Nanobody design against a HicA family toxin

The target is an addiction module toxin of the HicA family, from Bacteria candidate phyla.

Target sequence: MPRITPIHWRKLLKVLEMEGAIVVGQTGDHIELKKPGAIRRLVVPRYKNIPVFIIENNLKTAGISRQRYFELLRKV

Starting nanobody, numbered sequentially along the chain: QVQLVESGGGLVQAGGSLRLSCAASGYTSSIWMMGWFRQAPGKEREGVAAMIIGSGRPLYADSVKGRFTISRDKGKNTVYLQMDSLKPEDTATYYCAAFVRTSSGYAKPHWGQGTQVTVSS

Structure prediction before any mutation:
């Protein structure tokens, strides 16, 4: 199974939006999203190489499986 | 422009506890997230815990969830990492990181000098 590696913030943003997350706030430094059914907001730092643990926390909060993440990542 | 000073590292036996502190100074009003990363010799630096300063929302790596707690002073310039149930695998240099707002569009973390945590079996 491939391991999750750092990615550009625009790729993570697009993955989350494809899964129904909606941007509810943003600054030059980070973006906040809300997904119906998620218990807390999603946070995407505007980083060229987002740290893996932040990616993993976003996926868990958004209810996105590892397999689904890699499927979506191929489309971004 | 932003300086970070970590403290609280040391030698502890497995099962023990340590509390790390990170004091931020300088241009701190632009900090939107602070956190802790660690690096063992020969390994990549990995994220441990972070806090979104505005909301106080914590984020944890799976490997430390339930054992480590990130918190902050009410003054917003100091974050703490309470480390409980320590394991030899937690041995590393722990770095404080501050993620600052920039007009150029990309966040770039500021790093402290690091504090050594050694957990003996």
């Amino acid at each position: 199974m491939p391991r999750i590696t750092p990615i550009h913030w625009r790729k993570l943003l697009k993955v989350l939006e494809m899964e129904g997350a909606i941007v509810v706030g943003q600054t030059g430094d980070h973006i906040e999203l809300k997904k119906p059914g998620a218990i807390r907001r999603l946070v995407v730092p505007r980083y060229k190489n987002i740290p893996v643990f932040i990616i993993e926390n976003n996926l868990k909060t958004a209810g996105i499986s590892r397999q689904r993440y890699f499927e979506l990542l191929r489309k971004v | 422009q932003v300086q970070l000073v970590e403290s609280g590292g040391g030698l502890v036996q497995a099962g023990g506890s340590l509390r790390l502190s990170c004091a931020a100074s300088g241009y701190t009003s632009s900090i939107w997230m602070m956190g802790w990363f660690r690096q063992a010799p020969g390994k990549e630096r990995e994220g441990v815990a972070a806090m979104i300063i505005g909301s106080g929302r914590p984020l944890y790596a799976d490997s430390v969830k339930g054992r480590f707690t990130i918190s902050r002073d009410k003054g917003k310039n100091t974050v703490y990492l309470q480390m409980d149930s320590l394991k030899p695998e937690d041995t590393a240099t722990y770095y404080c990181a501050a993620f600052v707002r920039t007009s150029s569009g990309y966040a770039k973390p500021h790093w402290g000098q690091g504090t050594q945590v050694t957990v003996s079996s």

All structures and binding effects described here are computed predictions, not measurements.

The first design makes three mutations in the binder's CDR3: Thr102→Met, Gly105→Asp and Ala107→Gly. Thr102 has no steady target contact, Gly105 and Ala107 hydrogen-bond through their backbones to target Arg46, and Ala107 also rests against target Tyr47. The calculation finds little difference, so the starting nanobody remains the incumbent, the best design so far. Met102 reaches target Arg46 and Tyr47, but Asp105 holds no partner and Gly107 only grazes target Tyr47 and Asn49. The new packing may offset the lost hydrogen bonds.

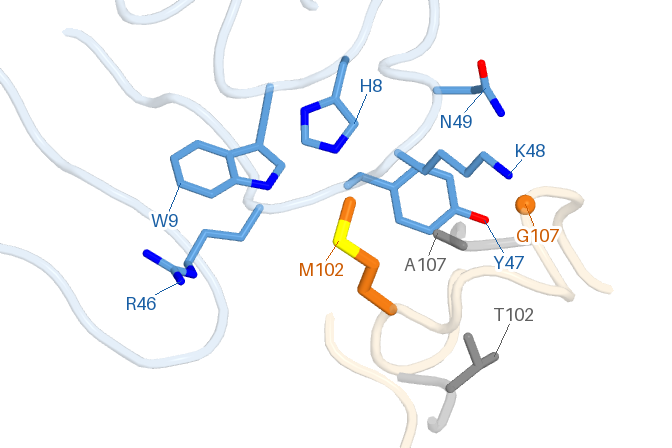
Thr102→Met and Ala107→Gly near target Arg46, Tyr47 and Asn49, with old side chains in gray, new ones in orange and target residues in blue. The close-ups each come from a single predicted structure, whose polar contacts are dashed; the text follows the consensus of the predictions, so the two can differ.

Trp32→Leu replaces a CDR1 ring that lies against target Asp29, His30 and Pro45. The result is a predicted loss. The variant cannot be placed reliably on the target, so its contacts are unknown, but a branched aliphatic side chain may be a poor substitute for a flat aromatic face here.

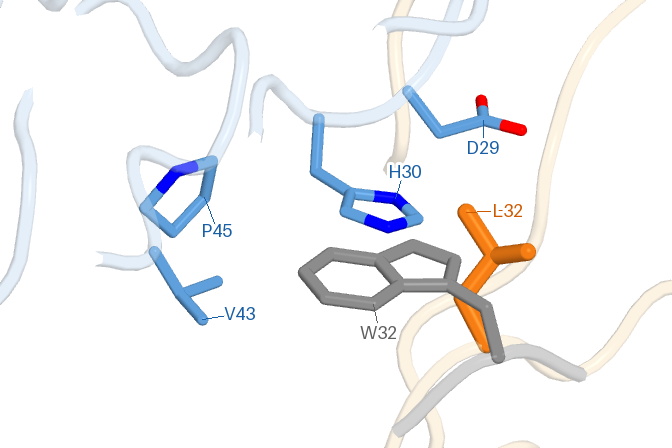
Trp32→Leu overlaid on the incumbent's pose, with target Asp29, His30 and Pro45.

Gly105→Leu and Tyr106→Phe alter neighboring CDR3 residues. The Gly105 backbone bonds to target Arg46, while Tyr106 lies along target Arg46 and Lys48. The pair is neither favored nor disfavored by the calculation and is not kept. Its modelled binding position is uncertain, so contacts cannot explain the result.

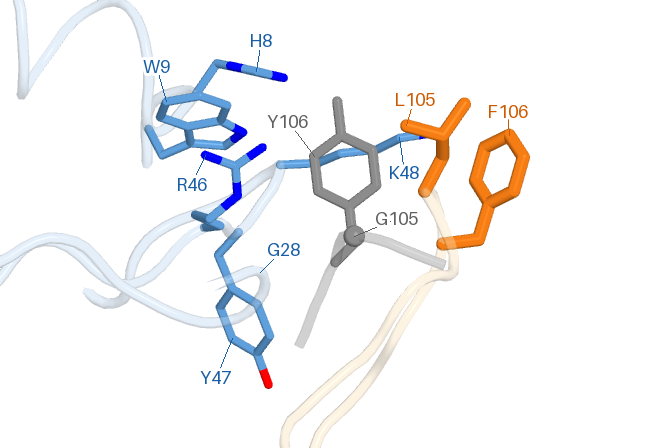
Gly105→Leu and Tyr106→Phe overlaid on the incumbent's pose, near target Arg46, Tyr47 and Lys48.

Trp32→Phe puts a smaller aromatic ring where tryptophan meets target Asp29, His30 and Pro45. This brings a large predicted gain, and the design becomes the incumbent. Phe32 touches target Asp29, Pro45, Arg46 and Tyr47, and the nanobody shifts. Binder Met33 now meets target Pro51, binder Ile52 trades target Val43 for Asp29 and His30, and binder Arg57 leaves the similarly charged target Arg40. The smaller ring probably preserves aromatic packing while letting the whole interface settle more comfortably.

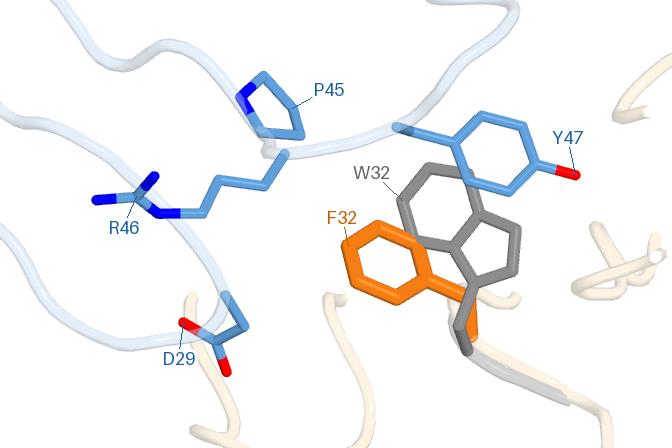
Trp32→Phe among target Asp29, Pro45, Arg46 and Tyr47.

With Phe32 in place, the next design combines Ile52→Lys and Ser103→Asp. Ile52 in CDR2 contacts target Asp29, His30 and Pro45, whereas Ser103 just brushes target Lys48. The combination is strongly disfavored by the calculation, and no dependable pose emerges. Although each new charge has an opposite charge nearby on the target, burying lysine at a packed position may cost more than pairing returns. The effect of Asp103 cannot be separated out.

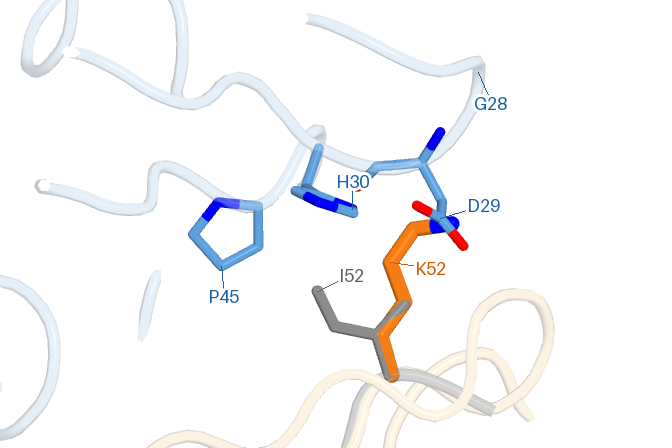
Ile52→Lys overlaid on the incumbent's pose, with target Asp29, His30 and Pro45.

Ala50→Met lengthens a CDR2 side chain that lightly touches target Phe53. A large predicted loss follows. The complex is no longer modelled with confidence, and a plausible reason is that the space beside Phe53 accepts a methyl group but little more.

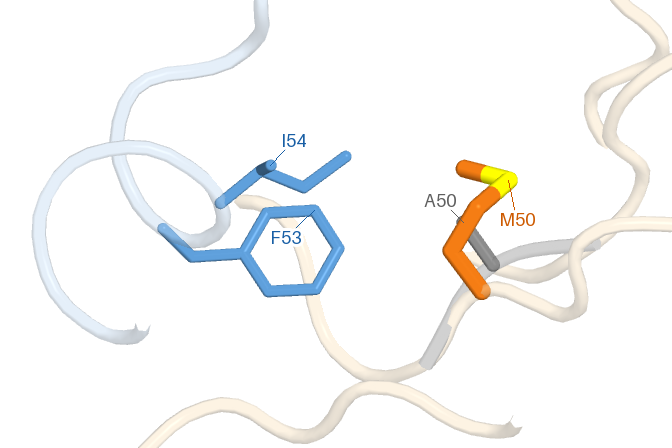
Ala50→Met beside target Phe53 and Ile54.

Ser55→Lys and Ser104→Glu come together. The Ser55 backbone hydrogen-bonds to target Asp29, and Ser104 sits at the edge of target Lys48. The design is disfavored by the calculation. Lys55 forms a salt bridge with target Glu32, while Glu104 finds no lasting partner. The pose also moves: binder Phe32, Met33 and Ile52 lose target Tyr47, Pro51 and Asp29, respectively, and binder Arg57 returns to target Arg40 and the Arg41 backbone. The salt bridge seems insufficient to pay for the lost packing and renewed repulsion.

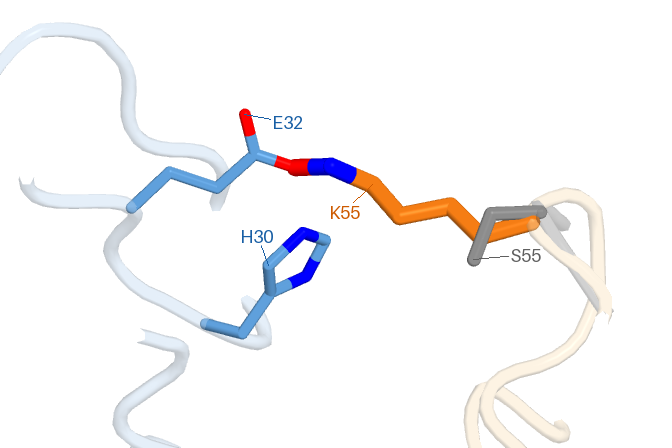
Ser55→Lys with target His30 and Glu32.

Pro58→Phe changes a CDR2 residue that makes no consistent contact with the target. It gives a predicted loss. Phe58 does not engage the target either, but contacts change elsewhere. Binder Leu59 moves from target Val43 to Asn57, binder Met33 and Ile52 lose some packing, and binder Arg101 approaches the positive target Arg46. Proline may help indirectly, by holding the backbone in shape.

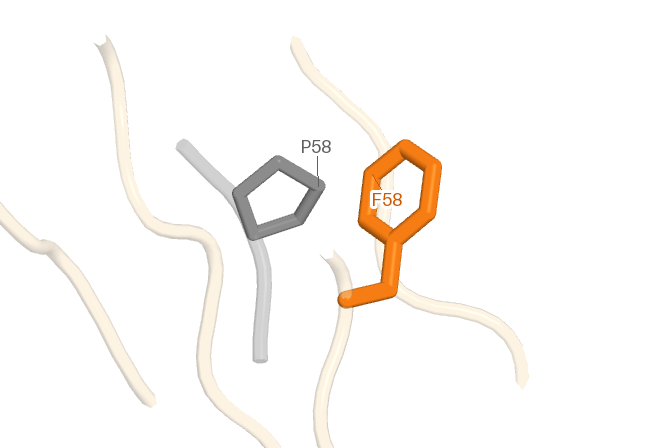
Pro58→Phe, with no target residue near enough to be drawn.

The next design carries Phe32→Tyr, Ile52→Val and Arg57→Ile. In the incumbent, Phe32 contacts target Asp29, Pro45, Arg46 and Tyr47, and Ile52 contacts target Asp29, His30 and Pro45. Arg57 forms a salt bridge with target Glu32 and leans on Val43. The outcome is a large predicted loss, with no trustworthy pose. An added hydroxyl could crowd position 32, or valine could leave a gap at 52, but no single mutation can be blamed.

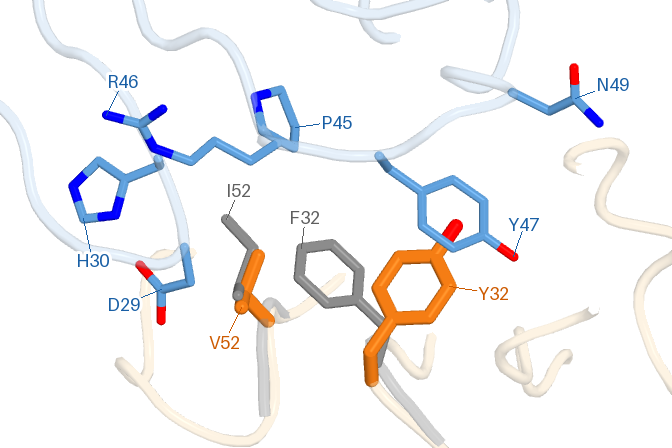
Phe32→Tyr and Ile52→Val overlaid on the incumbent's pose, with target Asp29, His30, Pro45 and Tyr47.

Leu59→Ile, Ser103→Lys and Ala107→Ser span CDR2 and CDR3. Leu59 sits against target Val43 and Ile54, Ser103 skims target Lys48, and Ala107 has no stable contact in the current pose. The set is favored by the calculation, and all three mutations pass into the new incumbent. Ile59 keeps the leucine's partners and adds target Asn57, the Ser107 backbone bonds to target Tyr47, and Lys103 has no steady partner. Binder Met33 and Ile52 give up target Pro51 and Asp29, respectively. The fit of Ile59 and the new hydrogen bond are plausible contributors, though neither is tested alone.

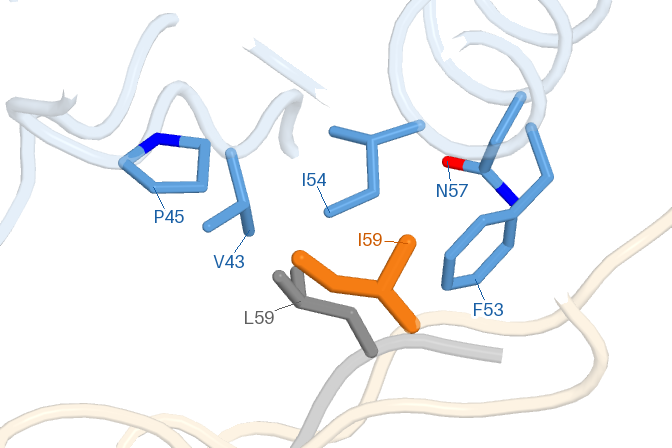
Leu59→Ile near target Val43, Ile54 and Asn57.

Phe32→Gln substitutes a polar amide for the ring that now rests on target Asp29 and Tyr47. The calculation disfavors it. Gln32 makes only glancing contact with target Gly28, Asp29, Arg46 and Tyr47, and binder Ser107 loses its bond to Tyr47. This suggests that the ring both supplies packing and helps keep CDR3 seated.

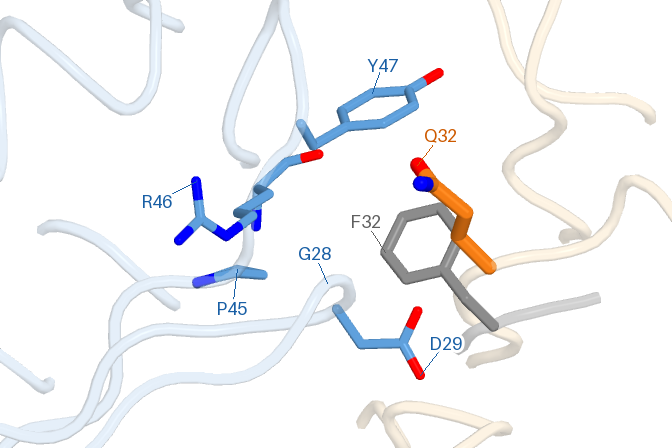
Phe32→Gln with target Gly28, Asp29, Arg46 and Tyr47.

Met33→Phe, Gly54→Asp and Phe99→Tyr place one mutation in each CDR. Met33 lies on target Pro45 and Ile54, Gly54 is just within reach of target Asp29, and Phe99 covers target Tyr47 and Pro51. Together they produce a large predicted loss. Phe33 exchanges target Pro45 for Pro51, Tyr99 retains only Tyr47, and Asp54 sits close to the negative Asp29. Charge repulsion is a likely cost, perhaps compounded by the rearranged hydrophobic packing.

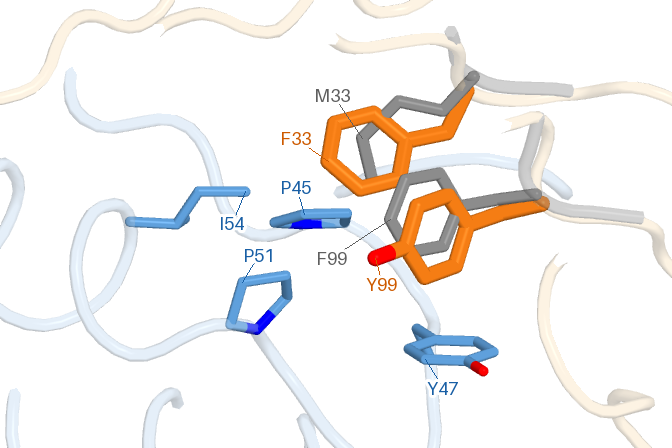
Met33→Phe and Phe99→Tyr with target Pro45, Tyr47, Pro51 and Ile54.

Ser55→Thr and Ser107→Lys replace, respectively, a serine that grazes target His30 and one whose backbone bonds to target Tyr47. Predicted binding is essentially unchanged, and the incumbent stays. Thr55 packs more fully against His30, without evident benefit, and Lys107 keeps the hydrogen bond. Because that bond uses the main chain, it can probably survive quite different side chains.

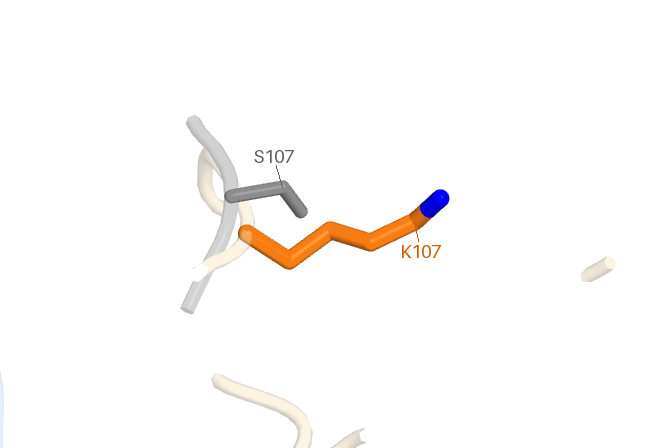
Ser107→Lys, with no target residue close enough to appear.

Ala50→Glu, Ile52→Leu and Phe99→Asp alter three packing residues. Ala50 touches target Phe53, Ile52 touches target His30 and Pro45, and Phe99 touches target Tyr47 and Pro51. This design is heavily disfavored by the calculation, and its placement is unresolved. The acids are the likeliest cause, since each would have to shed water to face a largely nonpolar surface.

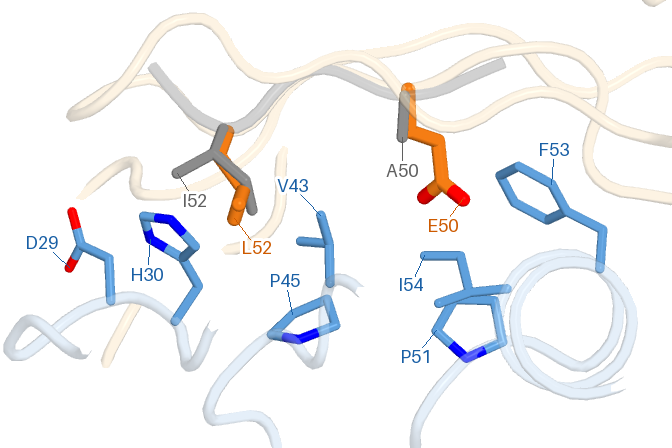
Ala50→Glu and Ile52→Leu overlaid on the incumbent's pose, with target His30, Pro45 and Phe53.

Ile52→Leu and Arg57→Ile are next paired in CDR2. Ile52 starts against target His30 and Pro45, and Arg57 bridges to target Glu32 while touching Val43. The predicted gain is large, making this design the incumbent. Leu52 packs against His30, and Ile57 against His30 and Val43. Compact hydrophobic cover seems to suit this patch better than a flexible, charged arginine, although the credit belongs to the pair. Both mutations appeared earlier in strongly disfavored designs, which shows that a combined loss does not rule out each component.

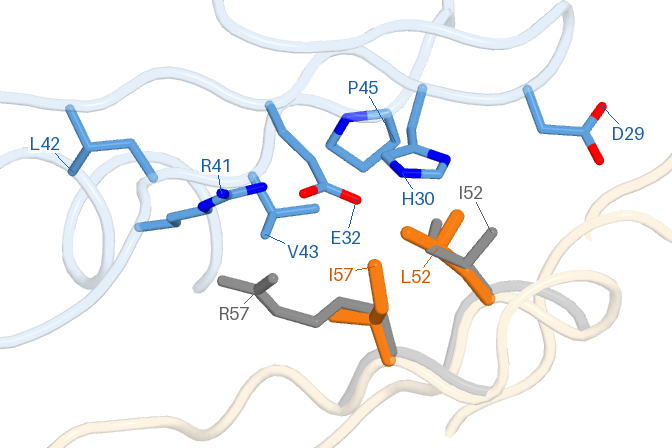
Ile52→Leu and Arg57→Ile with target His30, Glu32, Val43 and Pro45.

From that design come Ile57→Thr, Tyr106→Met and Lys108→Arg. Ile57 covers target His30 and Val43. Tyr106 lies against target Arg46 and Tyr47 and hydrogen-bonds to the Arg46 backbone, while Lys108 scarcely reaches Tyr47. The calculation returns a large predicted loss. Thr57 only brushes Val43, Met106 moves to target Lys48 and Asn49 without the hydrogen bond, and Arg108 remains peripheral. The changes at 57 and 106 are therefore the more likely causes.

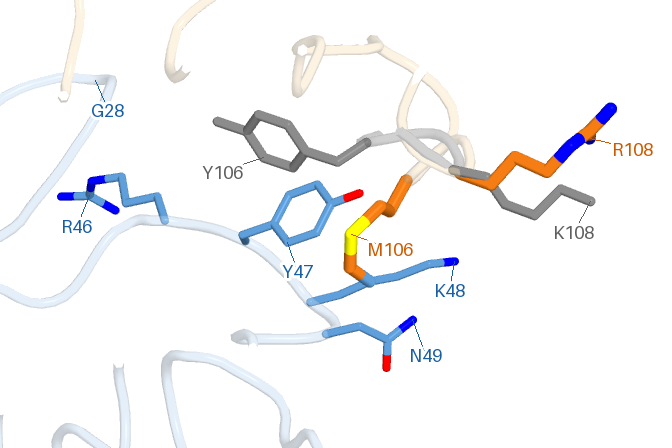
Tyr106→Met and Lys108→Arg near target Arg46, Tyr47, Lys48 and Asn49.

Phe32→Trp restores the starting residue where phenylalanine contacts target Asp29 and Tyr47. It is strongly disfavored by the calculation. Trp32 packs against target Pro45 and Tyr47, but binder Met33 loses Pro45 and binder Tyr106 loses its bond to the target Arg46 backbone. The larger ring appears to fit at its neighbors' expense, consistent with the earlier comparison of these two residues.

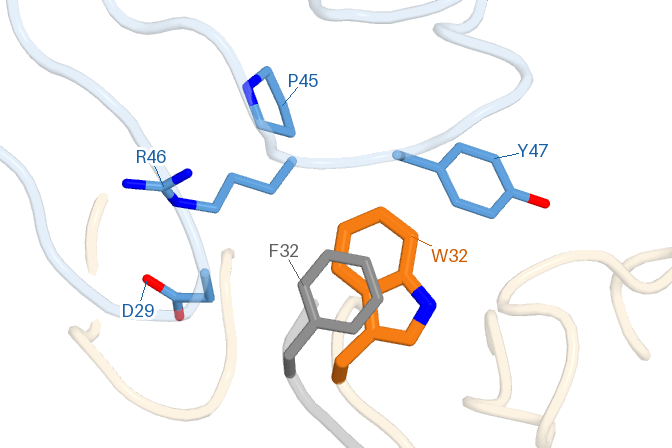
Phe32→Trp among target Asp29, Pro45, Arg46 and Tyr47.

Leu52→His and Ser55→Leu both lie near target His30, which Leu52 packs against and Ser55 touches lightly. The pair yields a large predicted loss, and the binding geometry becomes uncertain. A polar ring at 52 may spoil the hydrophobic contact, or leucine may be too bulky at 55, but there are no reliable contacts to decide between these explanations.

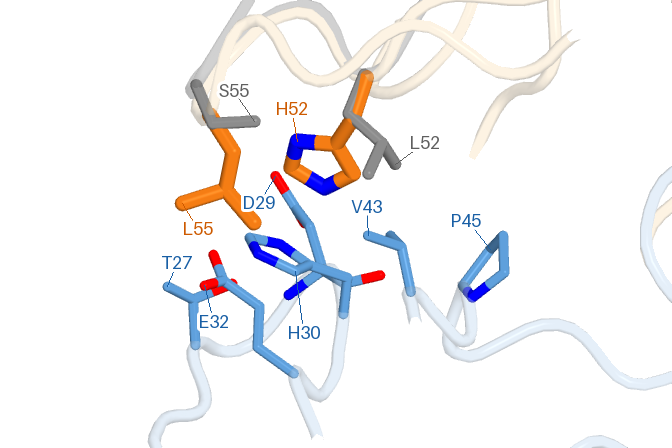
Leu52→His and Ser55→Leu overlaid on the incumbent's pose, with target Asp29, His30 and Glu32.

The best design overall is the incumbent established by Ile52→Leu and Arg57→Ile, which also carries Trp32→Phe, Leu59→Ile, Ser103→Lys and Ala107→Ser. It shows a large predicted gain over the starting nanobody, and its interface is modelled with confidence.

Final sequence: QVQLVESGGGLVQAGGSLRLSCAASGYTSSIFMMGWFRQAPGKEREGVAAMLIGSGIPIYADSVKGRFTISRDKGKNTVYLQMDSLKPEDTATYYCAAFVRTKSGYSKPHWGQGTQVTVSS

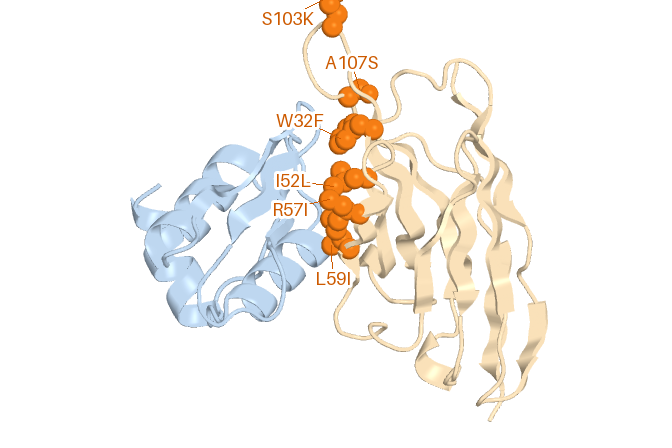
The final complex, with the target in pale blue, the binder in pale orange and side chains that differ from the start as orange spheres.

Against this target, the predictions favor closely fitted hydrophobic side chains. The clearest preference is phenylalanine at binder position 32, against target Asp29 and Tyr47. In CDR2 they favor aliphatic residues, with Leu52 and Ile57 together covering target His30 and Val43, and Ile59 meeting target Ile54 and Asn57. Binder Met33, Phe37, Phe99 and the small Ala50 and Ala61 complete the packing over target Pro45, Tyr47, Pro51, Phe53 and Ile54.

Around this core, the favored design keeps Tyr106 bonded to the target Arg46 backbone, and main-chain bonds from binder Tyr60 and Ser107 to target Asn57 and Tyr47. Binder Glu44, Asp62 and Arg101 form salt bridges with target Arg3, Lys60 and Asp29, respectively, although no mutation tests them.

The predictions argue against tryptophan, leucine or glutamine at binder position 32, methionine at 50 and phenylalanine in place of Pro58. Less certainly, because these mutations came in combinations, they discourage charged or polar side chains at 50, 52, 57 and 99, an acid at 54 beside target Asp29, and giving up the aromatic ring at 106.